Antibody Fv design against a Fremauxvirus nuclease

Target, Fremauxvirus nuclease (possibly a single domain): MIENKWVTKVLKPRLKHMFPGCIIMKNDPNDNQGIPDITVVWGGTVAMLEAKKKATAKRQPNQEWYIDHCKHDLSIFAEVVYPENLDEVMDDLYDYFYH

Starting Fv, numbered sequentially along each chain: VH: QVQLVQSGAEVKKPGSSVKVSCKASGGEDNKFILGWVRQAPGQGLEWVGSVISVVGLTNYARKFQGRVTITADKSSNIAYMELTSLRFEDTAVYYCARHNNQGPPPGVPTSGFYFDVWGQGTTVTVSS VL: QSALTQPPSASGSPGQSVTISCTGTYNDDGEYIGLSWYQQHAGKVPKLMIFEASLRPSGVPDRFSGSKSGNTASLTVSGLQAEDEADYYCSSVSDEDFRWVFGGGTKLTVL

Predicted starting complex, target first:
């Protein structure tokens, strides 16, 4: 899957800065329908991020279910992230990995 | 402290399969990375693969791709490694290993990519 | 052939210091994430000695120290004791594809 520019130039560098030595994996939707695009591995655990180019990007029902499943059944961090909420998501992710 | 207890020794013929289990005891968390590492007689440590237990995401060493399957049962805290099409050179002790998933100490960021908890090892002997 | 190269052996007399190197050809930009060192006595399971290139787990004596510069990590054992005689392995994980690798191991002999 081809990453968009804000993911490669903004999101990934921000993650690497906040979580030094994290591994950012691209998830394969063919293996897990609805899985968020990105797994961040750090601090002995994982978080799932669905990257969108903007806040108004269309959300798929499988993605919404998968994010809800992560949060409520698996107790792992999962969020949709886009340029407008990036700071908020990063603050929340920091609290998750450091707690 | 998490302890890892592995299944018992196996003797297998070439071309067959083996499935080794690794049960965590004392583990209150279910968010960990479990690795499988093997050691042939007189040889060094060799990573076989790993699984992120909570989501079942796996990675395998290239030499084992297509022959190894690693799974984790989140509800039972048991992980499995299955190796198929066994060869004589697959004779080894197979270890499961993970880190203690307590998170970093305050003010000391760590990535968590290390194995500080090891199972006792499972000897797999491939002979005719 | 490992992406992490260690000398096959090292030796020192009791009380001396020995340094074991671990040089990577993987991720040539010098980023070895999760660089760790393991001690293995004959017939025993490996034991974590160093993680994050330089941190010691609880219970590991402070005469074991680690460092990393560029593509080379080093394990230094000072004040050598007989019980330090063991095999030592470095390990790292690739930030590109989430695969671990171990060095070939170094047999440390205390003379």
């Amino acid at each position: 899957m081809i990453e968009n520019k804000w993911v490669t130039k903004v999101l990934k560098p921000r993650l690497k800065h906040m979580f030094p030595g994290c591994i950012i994996m691209k998830n394969d939707p063919n293996d897990n329908q609805g899985i968020p695009d990105i797994t961040v591995v750090w601090g002995g655990t994982v978080a799932m991020l669905e990257a969108k180019k903007k806040a108004t990007a269309k959300r798929q029902p499988n993605q919404e279910w998968y994010i809800d499943h992560c949060k409520h059944d698996l107790s792992i961090f999962a969020e949709v992230v886009y340029p407008e909420n990036l700071d908020e998501v990063m603050d929340d992710l920091y609290d998750y990995f450091y707690h | 402290q998490v302890q890892l207890v592995q299944s018992g020794a196996e003797v297998k013929k070439p071309g067959s399969s083996v499935k080794v289990s690794c049960k965590a005891s004392g583990g209150e968390d279910n968010k960990f990375i479990l690795g499988w590492v093997r050691q042939a007689p007189g040889q060094g440590l060799e990573w076989v693969g790993s699984v992120i237990s909570v989501v079942g995401l796996t990675n395998y060493a290239r030499k084992f791709q297509g022959r190894v399957t690693i799974t984790a049962d989140k509800s039972s805290n048991i992980a499995y490694m299955e190796l198929t099409s066994l060869r004589f050179e697959d004779t080894a002790v197979y270890y499961c290993a993970r880190h203690n998933n307590q998170g970093p100490p305050p003010g000391v960021p760590t990535s968590g990519f290390y194995f500080d908890v090891w199972g006792q090892g499972t000897t797999v002997t491939v002979s005719s | 052939q490992s992406a992490l190269t260690q000398p096959p052996s090292a030796s020192g007399s009791p009380g001396q210091s020995v340094t074991i190197s671990c040089t990577g050809t993987y991720n040539d930009d010098g980023e070895y994430i999760g660089l760790s060192w393991y001690q293995q006595h004959a017939g025993k399971v490996p034991k974590l000695m160093i993680f994050e290139a330089s941190l010691r787990p609880s219970g590991v004596p402070d005469r074991f120290s680690g460092s990393k510069s560029g593509n080379t990590a080093s394990l230094t054992v000072s004040g050598l004791q007989a019980e330090d005689e063991a095999d030592y392995y470095c390990s790292s994980v690739s930030d590109e594809d989430f695969r671990w690798v171990f060095g070939g191991g170094t047999k440390l002999t205390v003379l």

All structures and binding outcomes here are model predictions, not measurements.

Round 1. Heavy-chain I52T with light-chain I33Y reduces predicted binding. In CDR-H2, Thr52 still rests on target Val46, but in CDR-L1, Tyr33 keeps only target Gly21, whereas isoleucine also reached Ile23. Heavy-chain Leu57 gains target Thr39, while heavy-chain Val55 leaves target Met48 and light-chain Val93 leaves Ile23. Thinner nonpolar packing may explain the decline, though neither edit is isolated.

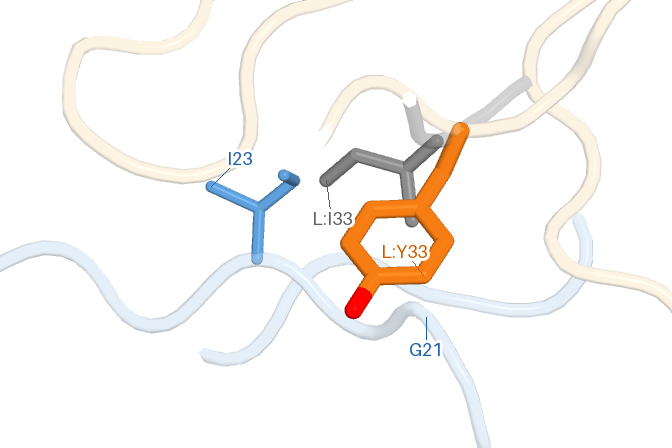
Light-chain I33Y beside target Gly21 and Ile23, with the old side chain gray, the new one orange and target residues blue. Each close-up shows one of several predicted models, with close polar atoms joined by dashes; some don't hold up in repeat predictions, and the text doesn't count them.

Round 2. The heavy-chain pair I52S/T110N is predicted to bind far more weakly. Beforehand, Ile52 lies against target Val46, and Thr110 in CDR-H3 grazes target Trp42 and Gly43. The model cannot place the variant reliably, so its contacts are unknown. Serine would cover less of the hydrophobic valine, but either edit could be responsible.

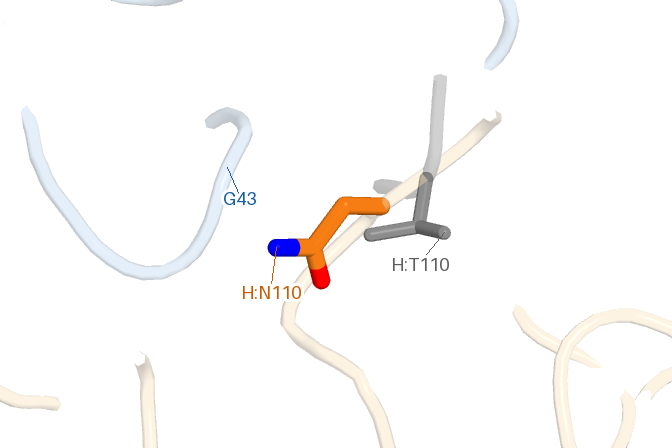
Heavy-chain T110N near target Gly43, with the variant laid onto the earlier design's pose.

Round 3. Heavy-chain N100G, in CDR-H3, improves predicted binding and becomes the best design so far. Asn100 has no stable contact with the target, and glycine only brushes target Gly43 and Gly44. However, heavy-chain Ile33 in CDR-H1 now packs against target Gly44 and Thr45. Removing the side chain plausibly lets the heavy chain settle closer to this glycine loop.

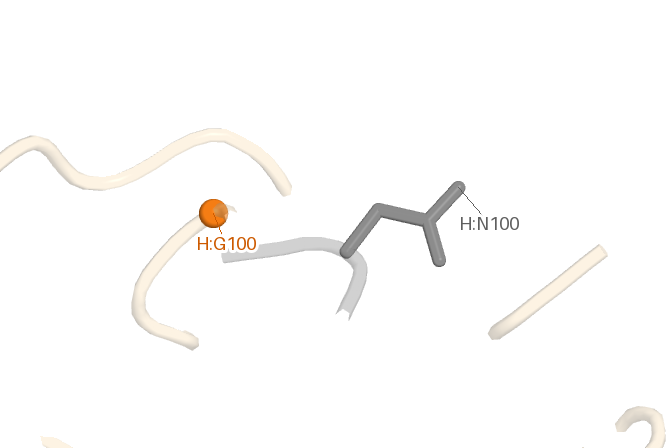
Heavy-chain N100G, with the earlier binder laid onto the variant's pose and no target residue near enough to draw.

Round 4. Light-chain S94T/D95E, in CDR-L3, leaves predicted binding essentially unchanged and is not kept. Threonine skims target Ile23 as serine did, and glutamate preserves the salt bridge to Lys16 in a target helix. Light-chain Val93 loses its packing against Ile23, at no evident net cost.

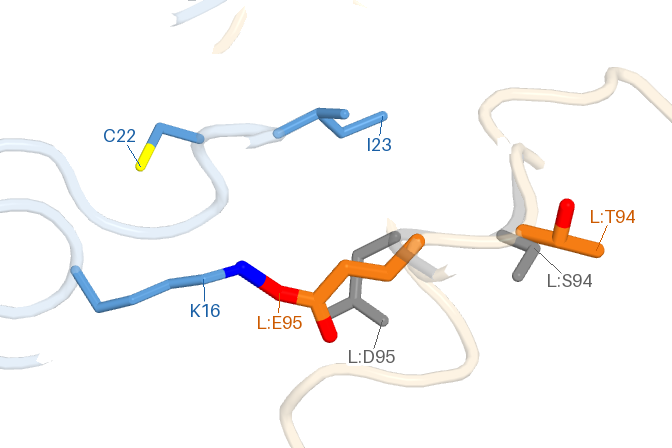
Light-chain S94T/D95E with target Lys16, Cys22 and Ile23.

Round 5. With heavy-chain S111L/G112H in CDR-H3, the Fv is much less likely to bind, by the model. The backbone hydrogen bond from Ser111 to target Gly43 disappears, and leucine only grazes target Pro20, Gly21 and Trp42. His112 packs on target Gly44, and heavy-chain Lys31 and Leu57 gain contacts, but heavy-chain Ile33 loses Gly44 and Thr45. The added bulk seems to disturb the close fit around the target loop.

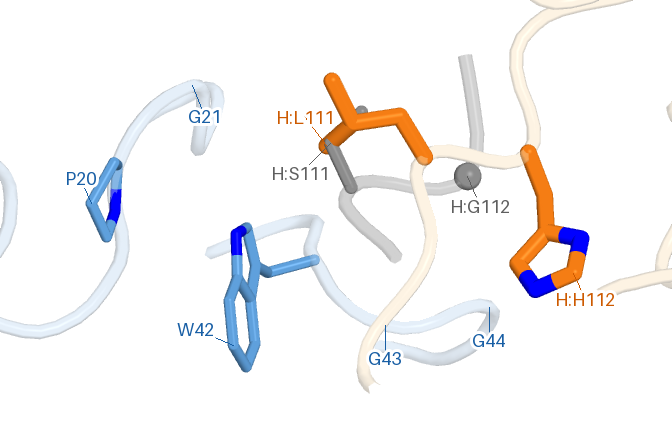
Heavy-chain S111L/G112H with target Pro20, Gly21, Trp42, Gly43 and Gly44.

Round 6. Combining heavy-chain I33L with light-chain D95P is predicted to be deleterious. Leu33 does not maintain isoleucine's packing on target Gly44 and Thr45, perhaps because it branches farther from the backbone. Proline, having no charge, gives up the salt bridge to target Lys16. Their shares of the loss cannot be separated.

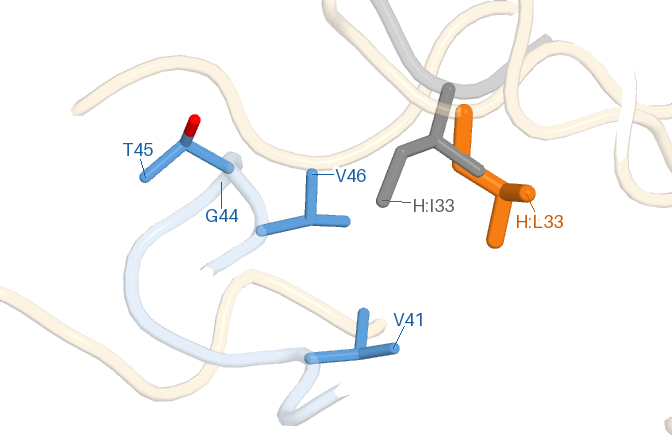
Heavy-chain I33L with target Val41, Gly44, Thr45 and Val46.

Round 7. Heavy-chain S111L alone sharply reduces predicted binding. Leucine finds no lasting contact, and the backbone hydrogen bonds from both heavy-chain 110 and 111 to target Gly43 are lost. Heavy-chain Ile33 again leaves target Gly44 and Thr45. This edit could by itself account for round 5, and it suggests that backbone pairing here depends on a small side chain.

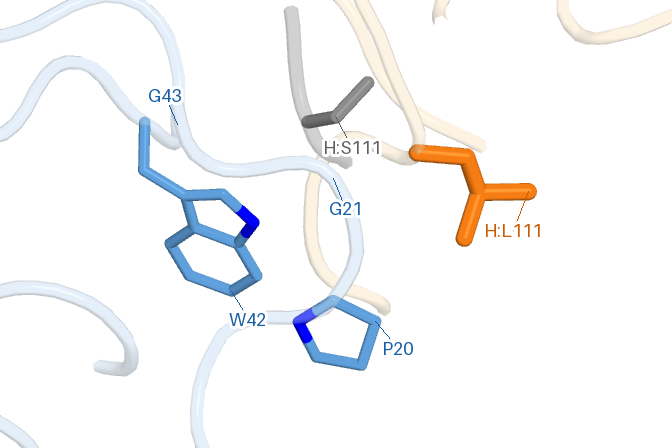
Heavy-chain S111L with target Pro20, Gly21, Trp42 and Gly43.

Round 8. The variant carrying heavy-chain G112T and light-chain S94W is predicted to bind far worse. Thr112 keeps a faint contact with target Gly44 but none with Gly43, and tryptophan engages target Ile23 no more than serine did. Heavy-chain Ile33 loses Gly44 and Thr45, and heavy-chain Pro109 loses target Tyr98. Crowding at 112 would fit these losses, although the tryptophan may contribute.

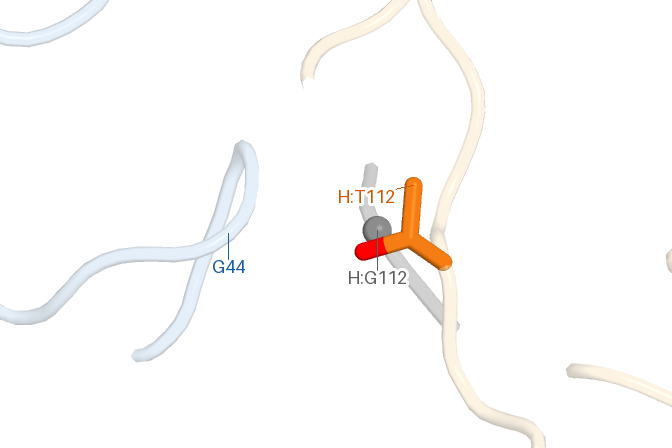
Heavy-chain G112T beside target Gly44.

Round 9. On its own, light-chain D95E is predicted to be neutral and is not adopted. The salt bridge to target Lys16 survives the extra methylene, presumably because the flexible lysine can meet a carboxylate at either length.

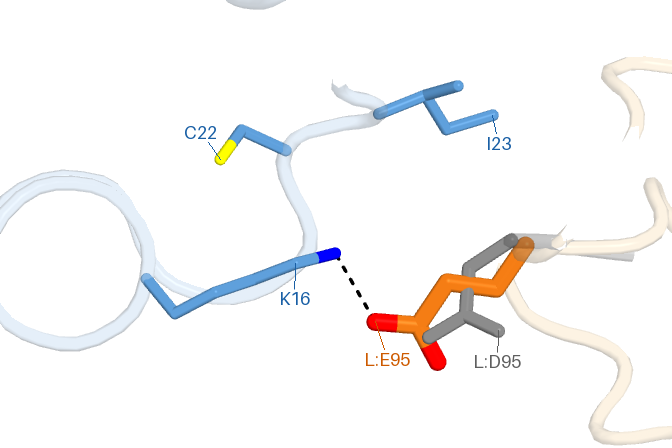
Light-chain D95E with target Lys16, Cys22 and Ile23.

Round 10. Heavy-chain F113N together with light-chain D95E is predicted to bind more tightly, and both edits are carried forward. In CDR-H3, phenylalanine's packing on target Ile23 and Val41 gives way to a hydrogen bond from asparagine to the backbone of target Gly21, which heavy-chain Ser111 now packs against too. Glu95 only lightly contacts target Lys16, Cys22 and Ile23. Since D95E alone was neutral, F113N is the likelier cause, its amide suiting the accessible backbone of a glycine.

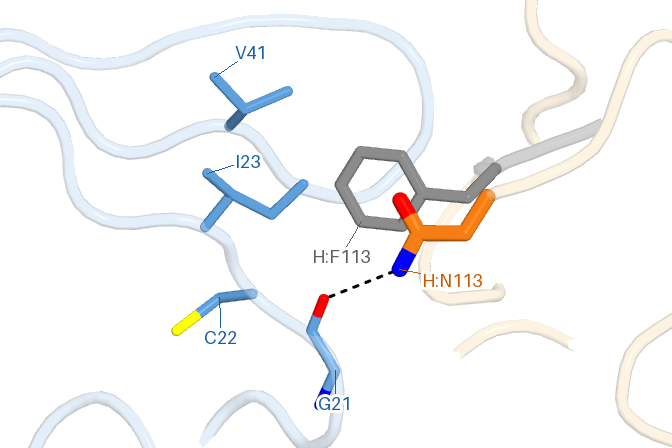
Heavy-chain F113N with target Gly21, Cys22, Ile23 and Val41.

Round 11. Predicted binding is reduced by heavy-chain I33L/V55S. Leu33 holds target Gly44 but not Thr45, again covering less than isoleucine. In CDR-H2, serine abandons valine's contact with target Met48, and nearby Leu57 comes off target Ile35. Both edits strip away packing, so either may matter.

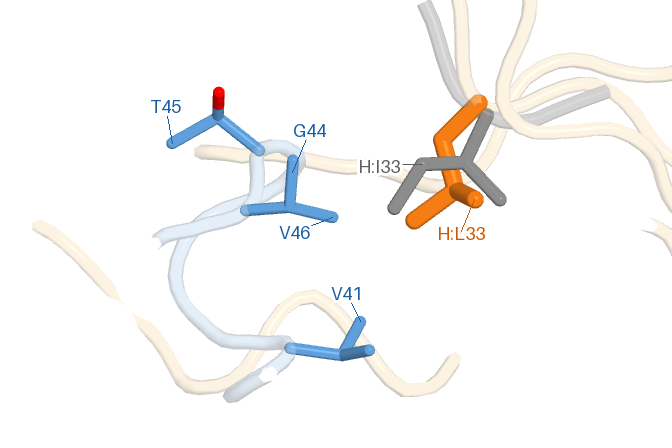
Heavy-chain I33L with target Val41, Gly44, Thr45 and Val46.

Round 12. Heavy-chain V54Y/P109Y is predicted to bind worse. In CDR-H2, Tyr54 keeps target Ile76 and loses Leu74, while adding hydrogen bonds to Thr45 and the Val46 backbone and packing on Val46. In CDR-H3, Tyr109 retains proline's partners, target Trp42 and Tyr98, and adds His99. These richer contacts do not explain the outcome, though losing Leu74 or proline's rigidity might.

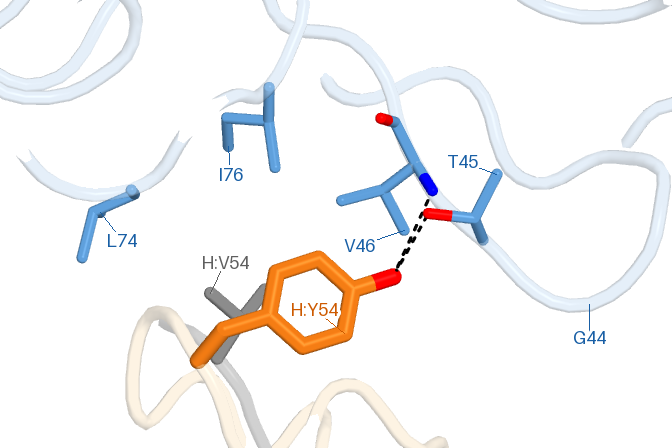
Heavy-chain V54Y with target Gly44, Thr45, Val46, Leu74 and Ile76.

Round 13. Pairing heavy-chain G112Y with light-chain F98L greatly reduces predicted binding. Tyr112 packs on target Val41 and Gly44 and hydrogen-bonds to the Gly44 and Thr45 backbone, but heavy-chain Ile33, Pro109 and Ser111 lose target Thr45, Tyr98 and Gly21, respectively. In CDR-L3, Leu98 keeps target Met25 but not phenylalanine's other partners, Ile23 and Val41. Every replacement of Gly112 has accompanied a large predicted loss, suggesting little room there, though none is tested alone.

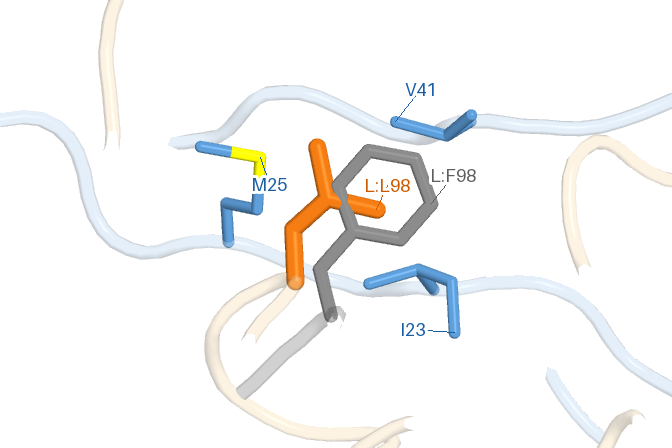
Light-chain F98L with target Ile23, Met25 and Val41.

Round 14. Light-chain D97V/F98L is predicted to be beneficial and becomes the best design so far. Asp97 had no steady partner, whereas valine lightly touches target Ile23 and Met25, as does Leu98 in place of phenylalanine's firmer packing. Light-chain Glu95 gains a backbone-to-backbone hydrogen bond with target Ile24. Shedding a charge and some bulk may let CDR-L3 align with this hydrophobic strand, but the credit belongs to the pair. That F98L is tolerated here points further toward G112Y in round 13.

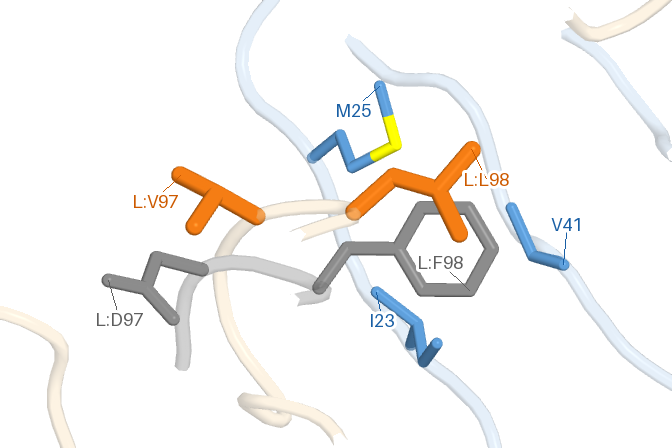
Light-chain D97V/F98L with target Ile23, Met25 and Val41.

Round 15. Heavy-chain T110H makes no appreciable difference to predicted binding and is set aside. Histidine, like threonine, hydrogen-bonds to target Gly43 through the backbone, which probably explains why the side chain can change.

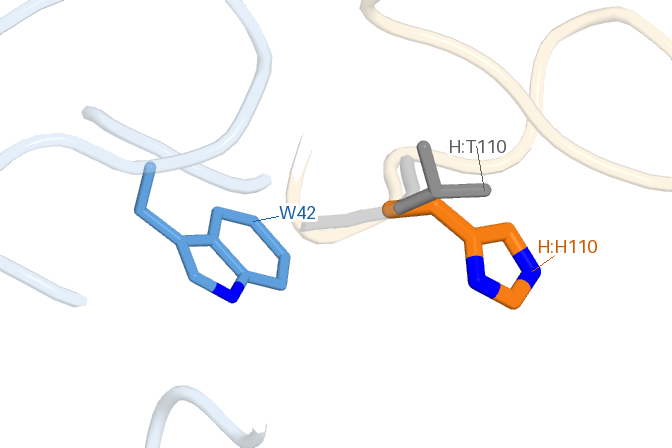
Heavy-chain T110H beside target Trp42.

Round 16. With heavy-chain L57I, in CDR-H2, predicted binding stays about the same, and leucine is retained. Both isomers pack against Ile35 in a target loop, so this contact appears to accept either branching pattern.

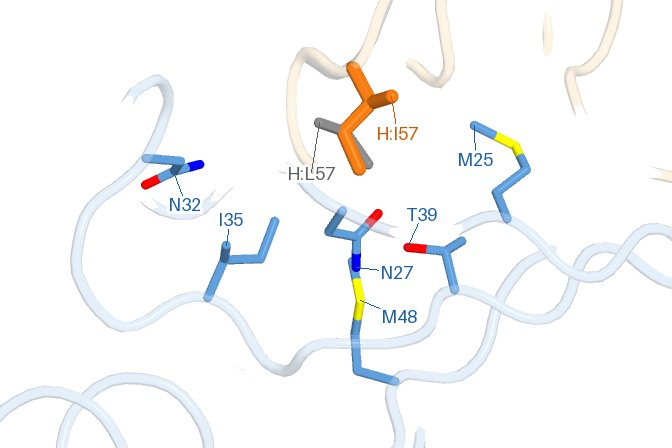
Heavy-chain L57I with target Met25, Asn27, Asn32, Ile35, Thr39 and Met48.

The best design overall comes from round 14 and carries heavy-chain N100G/F113N and light-chain D95E/D97V/F98L. It is predicted to bind far better than the starting Fv, and its interface is modelled with confidence.

Final design: VH: QVQLVQSGAEVKKPGSSVKVSCKASGGEDNKFILGWVRQAPGQGLEWVGSVISVVGLTNYARKFQGRVTITADKSSNIAYMELTSLRFEDTAVYYCARHGNQGPPPGVPTSGNYFDVWGQGTTVTVSS VL: QSALTQPPSASGSPGQSVTISCTGTYNDDGEYIGLSWYQQHAGKVPKLMIFEASLRPSGVPDRFSGSKSGNTASLTVSGLQAEDEADYYCSSVSEEVLRWVFGGGTKLTVL

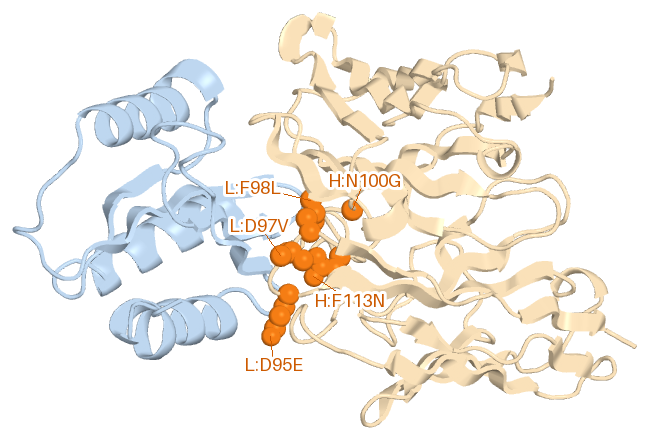
The whole final complex, with the target pale blue, the binder pale orange and the side chains that differ from the start as orange spheres.

Against this target, the predictions favor a close approach to exposed backbone. At the Gly43–Gly44 loop, that means heavy-chain glycines at 100 and probably 112, a small serine at 111, and isoleucine at 33 against target Gly44 and Thr45. Heavy-chain 110 bonds through its backbone and accepts threonine or histidine, while asparagine at 113 suits the backbone of target Gly21.

On the light chain, the model favors an acid at 95, where the final glutamate pairs with target Lys16 and bonds through its backbone to Ile24. Aliphatic residues at 33, 93, 97 and 98 lie along target Gly21, Ile23 and Met25.

Around these contacts, the favored designs keep aliphatic heavy-chain residues at 52, 54, 55 and 57 on target Val46, Leu74, Ile76, Met48 and Ile35, and heavy-chain Pro109 on target Trp42 and Tyr98. Heavy-chain Lys31 bonds to the backbone of target Ser75, and framework Lys74 rests on target Leu74. The predictions argue most clearly against bulk at heavy-chain 111. From paired edits, they also caution against any side chain at heavy-chain 112, leucine at heavy-chain 33, and polar replacements in the hydrophobic part of CDR-H2, even where a new residue adds contacts of its own.